Scientist: The target is the PrcB C-terminal domain-containing protein from Psychroflexus.

Target sequence: MLKKLIVLSLVITGISCKSYQDPSTENMTIIHQSELTGNGEEGINGSYHVIENQEDWNALEEKMNSINDQRIKMDPVNFKNEMIIALFSEVKNSGGHSIKIKEITQKDNQVIIKVEETSPRGLATSMMTQPYYIAKIPKTDKVIEFETTDRLRK

Starting binder: MEATVELELDEDGRIRRARVSMPGRTLEIEPPSSRPVIYKFSYRGERYVLEVDQDEDGRPRARLRRA

Every structure and every effect on binding here is a computational prediction, not a measurement.

The first mutant changes the binder's Asp12 to Arg and Glu30 to Phe. Asp12, in a loop, has no steady target contact. Glu30, in the third strand, hydrogen-bonds to the target's His49 and pairs its backbone with Tyr48 and Val50. Is the prediction a gain, a loss or neutral?

Colleague: A gain, and this becomes the current lead. Phe30 keeps the backbone pairing and trades the His49 hydrogen bond for packing against the target's Ser47 and His49, while Arg12 makes no lasting contact. A ring covering that strand surface is a plausible reason, though this mutant cannot separate the edits.

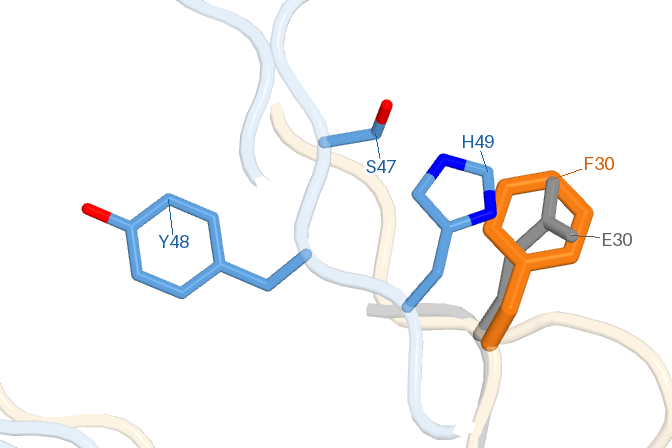
Glu30 to Phe beside Ser47, Tyr48 and His49, with the old side chain gray, the new one orange and target residues blue. Here and below, any dashes link polar atoms that lie close in one sampled model; the text counts only contacts that most of the models share.

Scientist: The binder's Pro32 sits in a loop against the target's Val50 and Glu52. Would Pro32 to Thr be a step backward?

Colleague: Yes, predicted binding worsens greatly. Thr32 keeps both contacts and even hydrogen-bonds to Glu52, so the contacts don't explain it. Proline's rigid ring may hold the loop in shape as it leaves the strand.

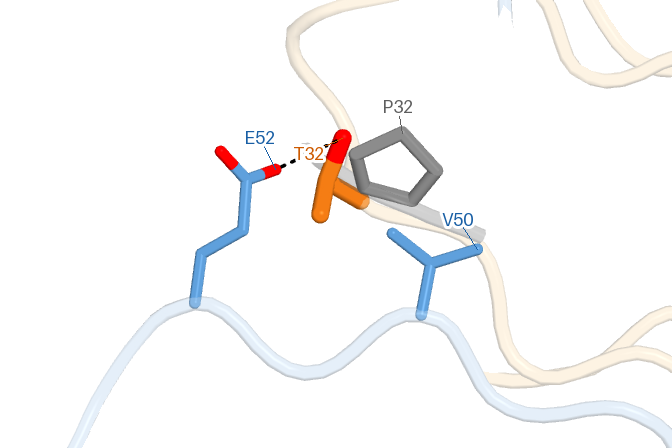
Pro32 to Thr, with the target's Val50 and Glu52.

Scientist: Glu28, in the binder's third strand, hydrogen-bonds to the target's Asn45 and pairs its backbone with Gly46 and Tyr48. Does Glu28 to Met weaken binding?

Colleague: It does, severely, in the prediction. Met28 only grazes Gly46 and Ser47, and both the Asn45 bond and the backbone pairing disappear. Methionine cannot match a carboxylate as a hydrogen-bond acceptor, which may unsettle this end of the strand.

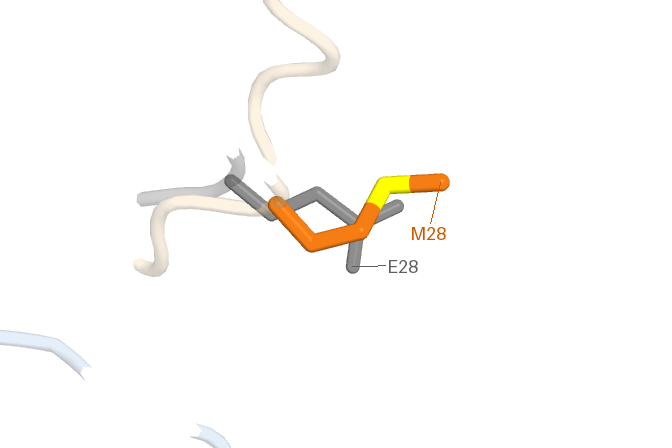
Glu28 to Met, with the earlier binder overlaid on the new pose and no target residue near enough to draw.

Scientist: Take Glu28 to Gln with Phe30 to Leu, at the binder positions facing the target's Asn45 and His49, respectively. Does that strengthen or weaken the complex?

Colleague: It weakens the modelled complex considerably. Both keep their backbone pairing, but Gln28 loses Asn45, and Leu30 touches His49 without reaching Ser47. Losing the charge, the ring or both could be responsible.

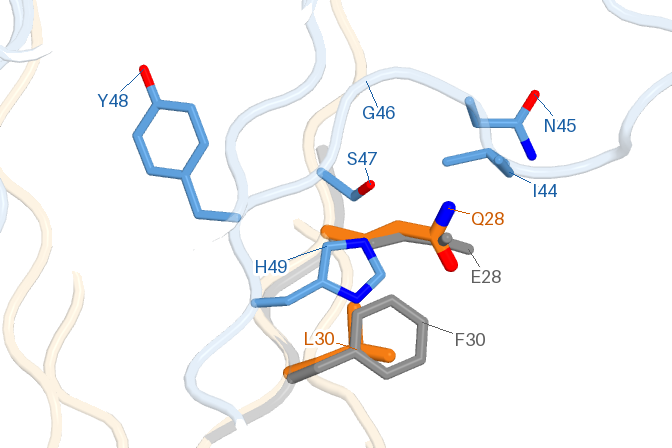
Glu28 to Gln and Phe30 to Leu, along the target's Ile44 to His49.

Scientist: Now Glu28 to Leu with Ile38 to Val. Glu28 bonds to the target's Asn45. Ile38, in the binder's fourth strand, rests on the target's Glu145 and pairs its backbone with Ile144 and Phe146. Does this mutant hold on as well as the current lead?

Colleague: No, it is expected to hold on far less well. Val38 keeps the same contacts, while Leu28 lies against Asn45 and Ser47 but cannot hydrogen-bond through its side chain. I suspect the missing carboxylate, though Val38 may contribute.

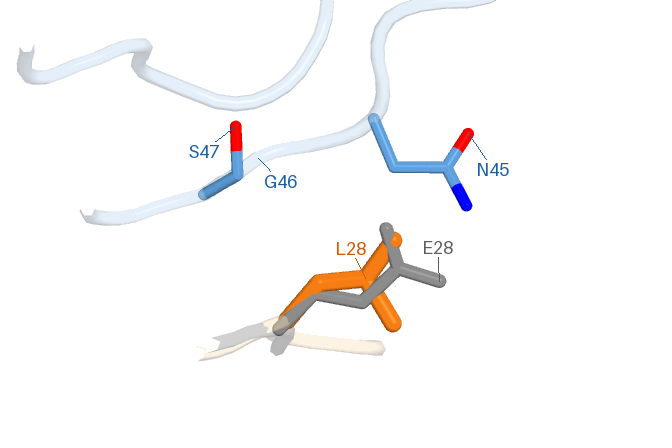
Glu28 to Leu, near the target's Asn45, Gly46 and Ser47.

Scientist: Lys40, in the binder's fourth strand, forms a salt bridge with the target's Glu145, lies against Glu147 and pairs its backbone with Phe146 and Thr148. How would you label Lys40 to Arg: gain, loss or neutral?

Colleague: Neutral, as predicted, so Lys40 stays. Arginine preserves all those contacts. Either long, positive side chain seems to suit this acidic patch.

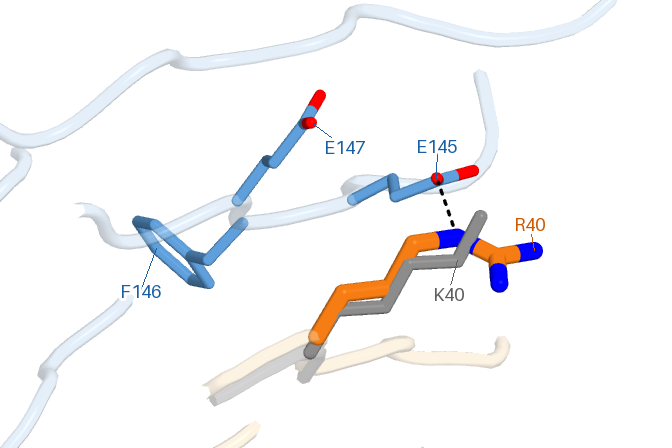
Lys40 to Arg, with the target's Glu145, Phe146 and Glu147.

Scientist: The binder's Thr26 brushes the target's Asn45 and Gly46, and Arg47, in its fifth strand, hydrogen-bonds to the target's Thr148 backbone. Would Thr26 to Ile plus Arg47 to Leu set us back?

Colleague: No, the prediction is more like standing still, and neither edit is kept. Ile26 settles against Asn45, while Leu47 has no steady contact. Either both changes matter little or they offset each other.

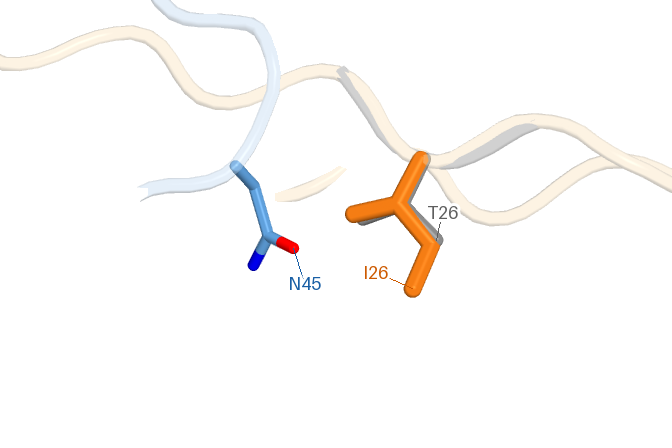
Thr26 to Ile, beside the target's Asn45.

Scientist: The binder's Phe30 covers the target's Ser47 and His49. Does Phe30 to Ser weaken binding?

Colleague: Yes, the predicted drop is large. Ser30 retains the backbone pairing and touches His49, but loses Ser47. As a lone edit, it suggests that the ring's broad surface adds something backbone pairing cannot supply.

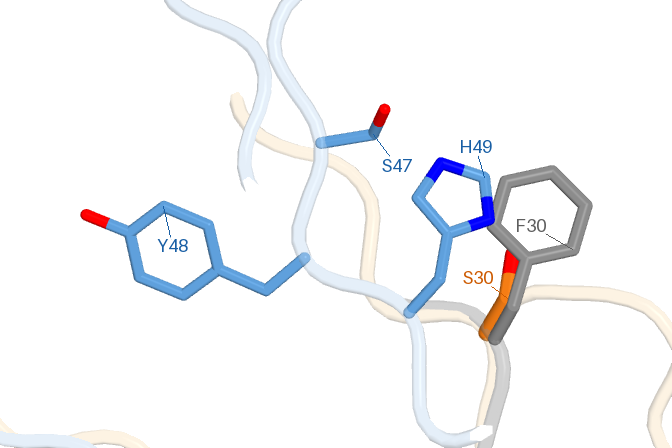
Phe30 to Ser, facing the target's Ser47, Tyr48 and His49.

Scientist: The binder's loop residue Ser33 just skims the target's Glu52, and Ile38 rests on the target's Glu145. Do Ser33 to Thr and Ile38 to Leu together strengthen or weaken the complex?

Colleague: They weaken it, by the prediction. Both positions keep their contacts, so those offer no explanation. Leucine favors strands less than isoleucine does, and threonine might constrain the loop, but neither edit is isolated.

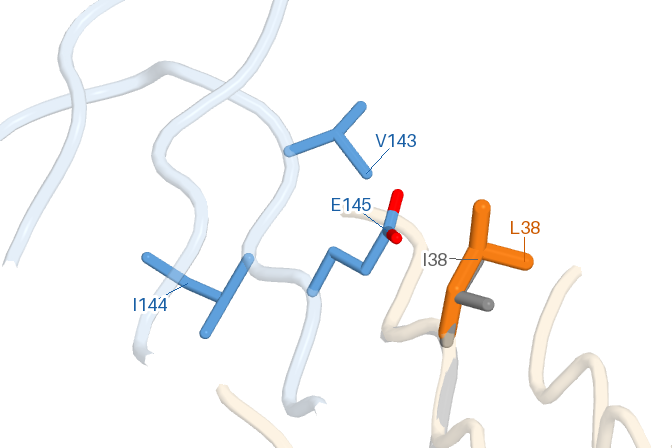
Ile38 to Leu, with the target's Val143, Ile144 and Glu145.

Scientist: Consider Phe30 to Glu with Pro31 to Phe. Phe30 lies over the target's Ser47 and His49, and Pro31, starting the binder's loop, lightly touches the target's Val50. Does the binder hold on as well as before?

Colleague: No, its computed hold is much poorer. The pose shifts, Glu30 loses Ser47 and the backbone bond to Val50, and Phe31 finds no steady partner. A ring one position along apparently doesn't substitute, and losing the proline may also hurt.

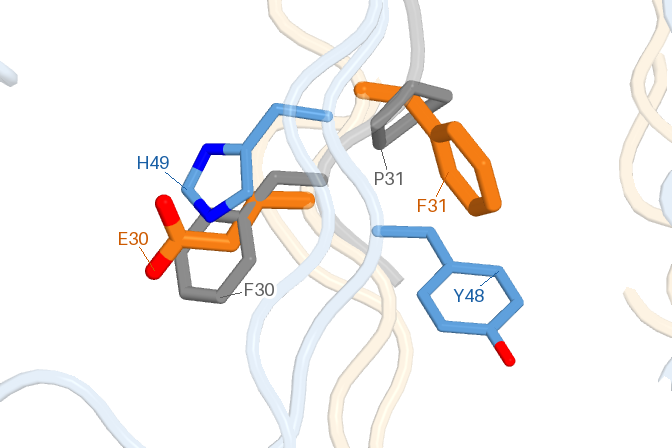
Phe30 to Glu and Pro31 to Phe near the target's Tyr48 and His49, with the earlier binder overlaid on the new pose.

Scientist: Ser42, in the binder's fourth strand, makes no steady target contact. Is Ser42 to Pro a gain, a loss or neutral?

Colleague: A predicted gain, and it joins Arg12 and Phe30 in the current lead. Pro42 rests against the target's Thr148. Proline often disrupts strands, but here it lies beyond the stretch paired with the target, where it may add nonpolar contact and stiffness at little cost.

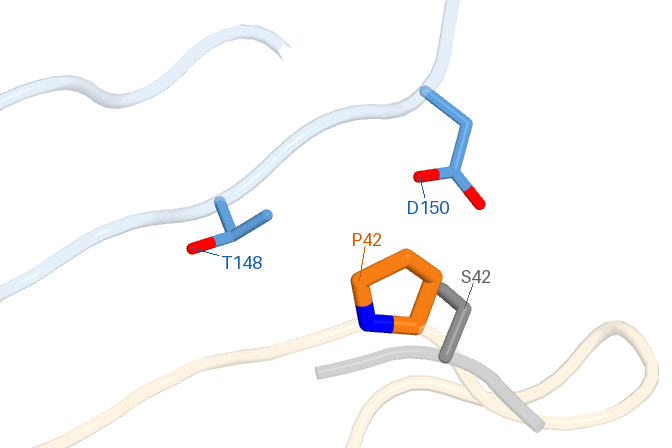
Ser42 to Pro, near the target's Thr148 and Asp150.

Scientist: Back to the binder's Ser33, which skims the target's Glu52. Would Ser33 to Phe be a step backward?

Colleague: Yes, modelled binding worsens. Phe33 still only skims Glu52, so its bulk buys no packing. Given the earlier threonine mutant too, this loop position may prefer a small residue.

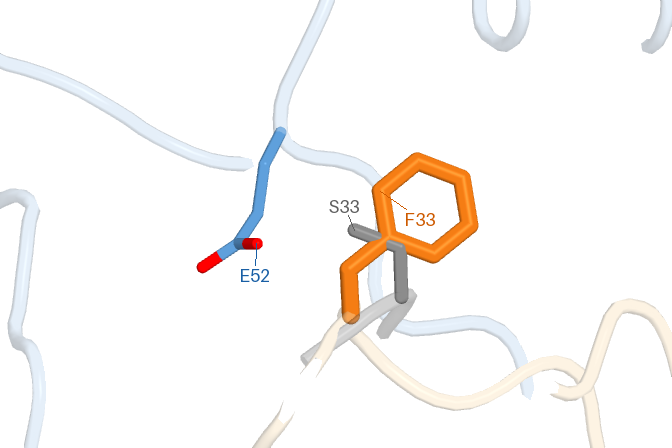
Ser33 to Phe, beside the target's Glu52.

Scientist: The binder's Glu28 bonds to the target's Asn45, and Lys40 forms its salt bridge with the target's Glu145. Does Glu28 to Asp with Lys40 to Ile weaken binding?

Colleague: Yes, sharply, in the prediction. The binder adopts a different pose, with Asp28 against the target's Val143 and Ile40 pairing with Val50 and Glu52 and touching Asp56. The lost salt bridge may have helped align the strands, but this mutant alone cannot assign blame.

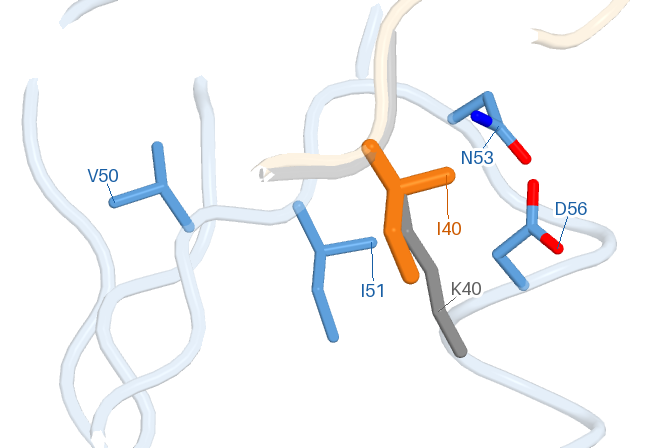
Lys40 to Ile near the target's Val50, Ile51, Asn53 and Asp56, with the earlier binder overlaid on the new pose.

Scientist: What about Phe30 to Tyr, where the binder's ring meets the target's Ser47 and His49? Is the complex stronger or weaker?

Colleague: Neither, computationally, so Phe30 stays. Tyr30 reproduces the packing and the backbone pairing. The ring seems to be what counts, and the hydroxyl adds nothing evident.

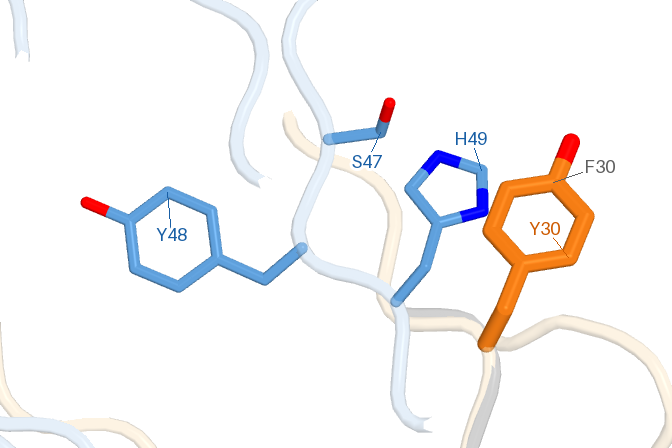
Phe30 to Tyr, with the target's Ser47, Tyr48 and His49.

Scientist: Next is Thr26 to Ala with Glu28 to Asp. The binder's Thr26 brushes the target's Asn45 and Gly46, and Glu28 hydrogen-bonds to Asn45. Does this mutant hold on as well?

Colleague: Yes, about as well in the prediction, and the current lead is unchanged. Ala26 grazes Gly46, while Asp28 keeps the Asn45 bond and the backbone pairing. A shorter acid can apparently serve here, which points to Ile40 as the likelier trouble in the earlier Asp28 mutant.

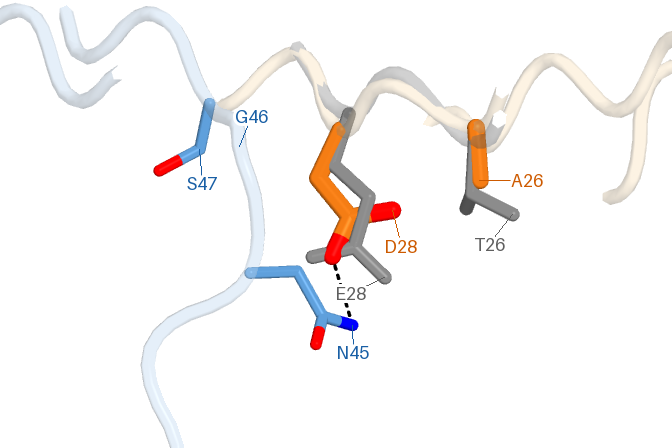
Glu28 to Asp and Thr26 to Ala, near the target's Asn45, Gly46 and Ser47.

Scientist: How do you label Phe30 to Val, again at the binder position over the target's Ser47 and His49?

Colleague: As a predicted loss. Val30 keeps the backbone pairing and touches His49, but not Ser47. Valine is hydrophobic and well suited to strands, so those qualities seem insufficient without a broad, flat ring.

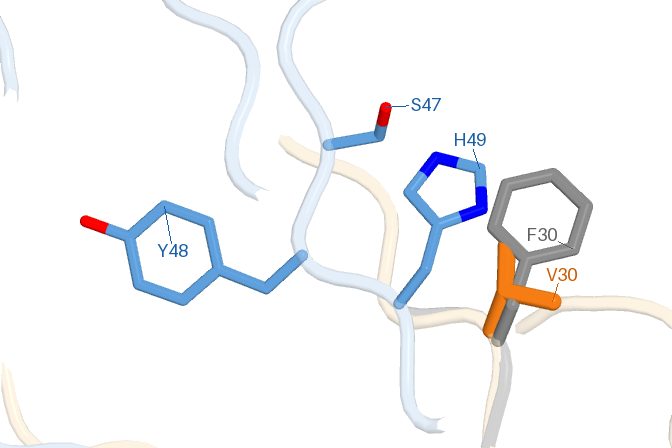
Phe30 to Val, facing the target's Ser47, Tyr48 and His49.

Scientist: Val37, in the binder's fourth strand, lies against the target's Phe146. Would Val37 to Ala be a step backward?

Colleague: No, a predicted step forward, and it enters the current lead. Ala37 gives up Phe146 and only grazes Ile144. Elsewhere, the binder's Ser33 gains hydrogen bonds to Glu52 and Leu27 meets Tyr48, although Phe30 leaves Ser47. The smaller side chain may let the binder settle more favorably.

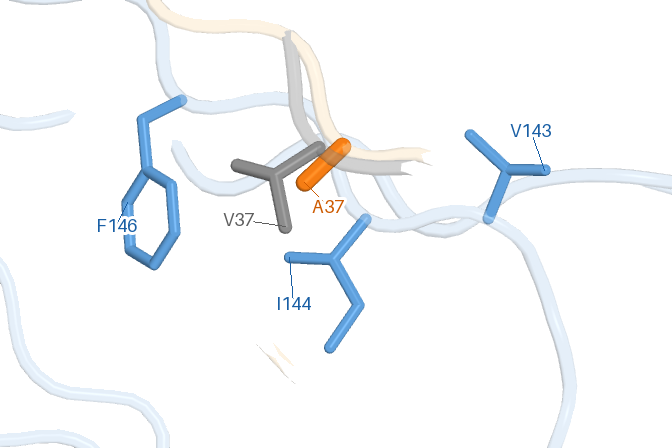
Val37 to Ala, with the target's Val143, Ile144 and Phe146.

Scientist: Arg25, in the binder's third strand, makes glancing contact with the target's Glu90. Does Arg25 to Gly weaken binding?

Colleague: No, predicted binding looks unaffected, and the edit isn't kept. Gly25 has no steady contact, and the binder's Pro42 now touches the target's Asp150. The arginine is probably too peripheral to contribute much.

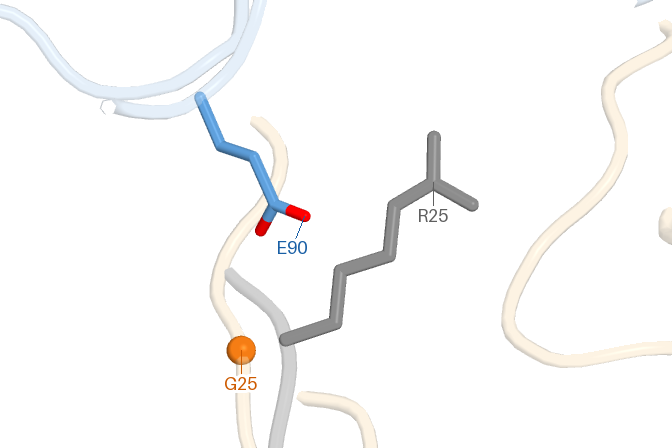
Arg25 to Gly, near the target's Glu90.

Scientist: The binder's loop residue Arg35 forms a salt bridge with the target's Glu52 and hydrogen-bonds to the backbone of Thr140, Asp141 and Lys142. Does Arg35 to Met strengthen or weaken the complex?

Colleague: It does neither in the prediction, so Arg35 remains. Met35 loses that network and just brushes Val143, but the binder's Ser34 picks up Asp141 and Lys142, and Pro32 meets Ile144. Those neighbors may compensate, and exposed polar bonds often yield little because water competes for them.

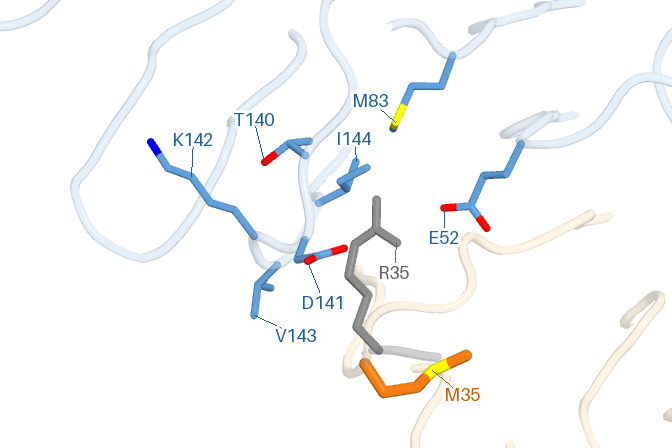
Arg35 to Met, among the target's Glu52, Met83 and Thr140 to Ile144.

Scientist: Which design is best overall?

Colleague: The one carrying Asp12 to Arg, Glu30 to Phe, Val37 to Ala and Ser42 to Pro. It is predicted to bind far better than the starting design, with a confidently modelled interface.

Final binder: MEATVELELDERGRIRRARVSMPGRTLEIFPPSSRPAIYKFPYRGERYVLEVDQDEDGRPRARLRRA

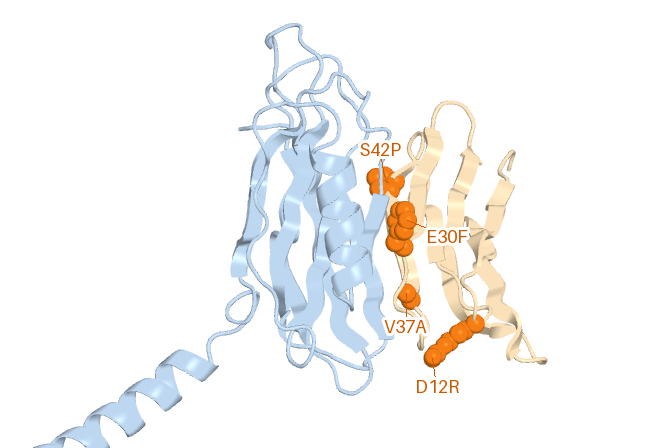
The final complex, with the target pale blue, the binder pale orange and side chains that differ from the start as orange spheres.

Scientist: So what does this target want from a binder?

Colleague: The predictions favor backbone pairing along two stretches of the target: binder positions 28 and 30 with Gly46 to Val50, and positions 38 and 40 with Ile144 to Thr148. The binder's Leu27, Ile29 and Tyr39 lie against the target's Tyr48, with Tyr39 also meeting Phe146.

For side chains, they favor an acid at binder position 28 for the target's Asn45, Phe or Tyr at 30 over His49, and Lys or Arg at 40 for Glu145. They also favor proline at 32 and 42, serine at 33 and a small alanine at 37. Ile38 is the cautious choice, since its replacements appear only alongside other edits. Binder positions 25, 26, 35 and 47 look more forgiving, and Arg12 has no demonstrated role of its own.

The predictions argue against uncharged residues at 28, nonaromatic ones at 30, replacing Pro32, adding bulk at 33 and, less certainly, removing the positive charge at 40.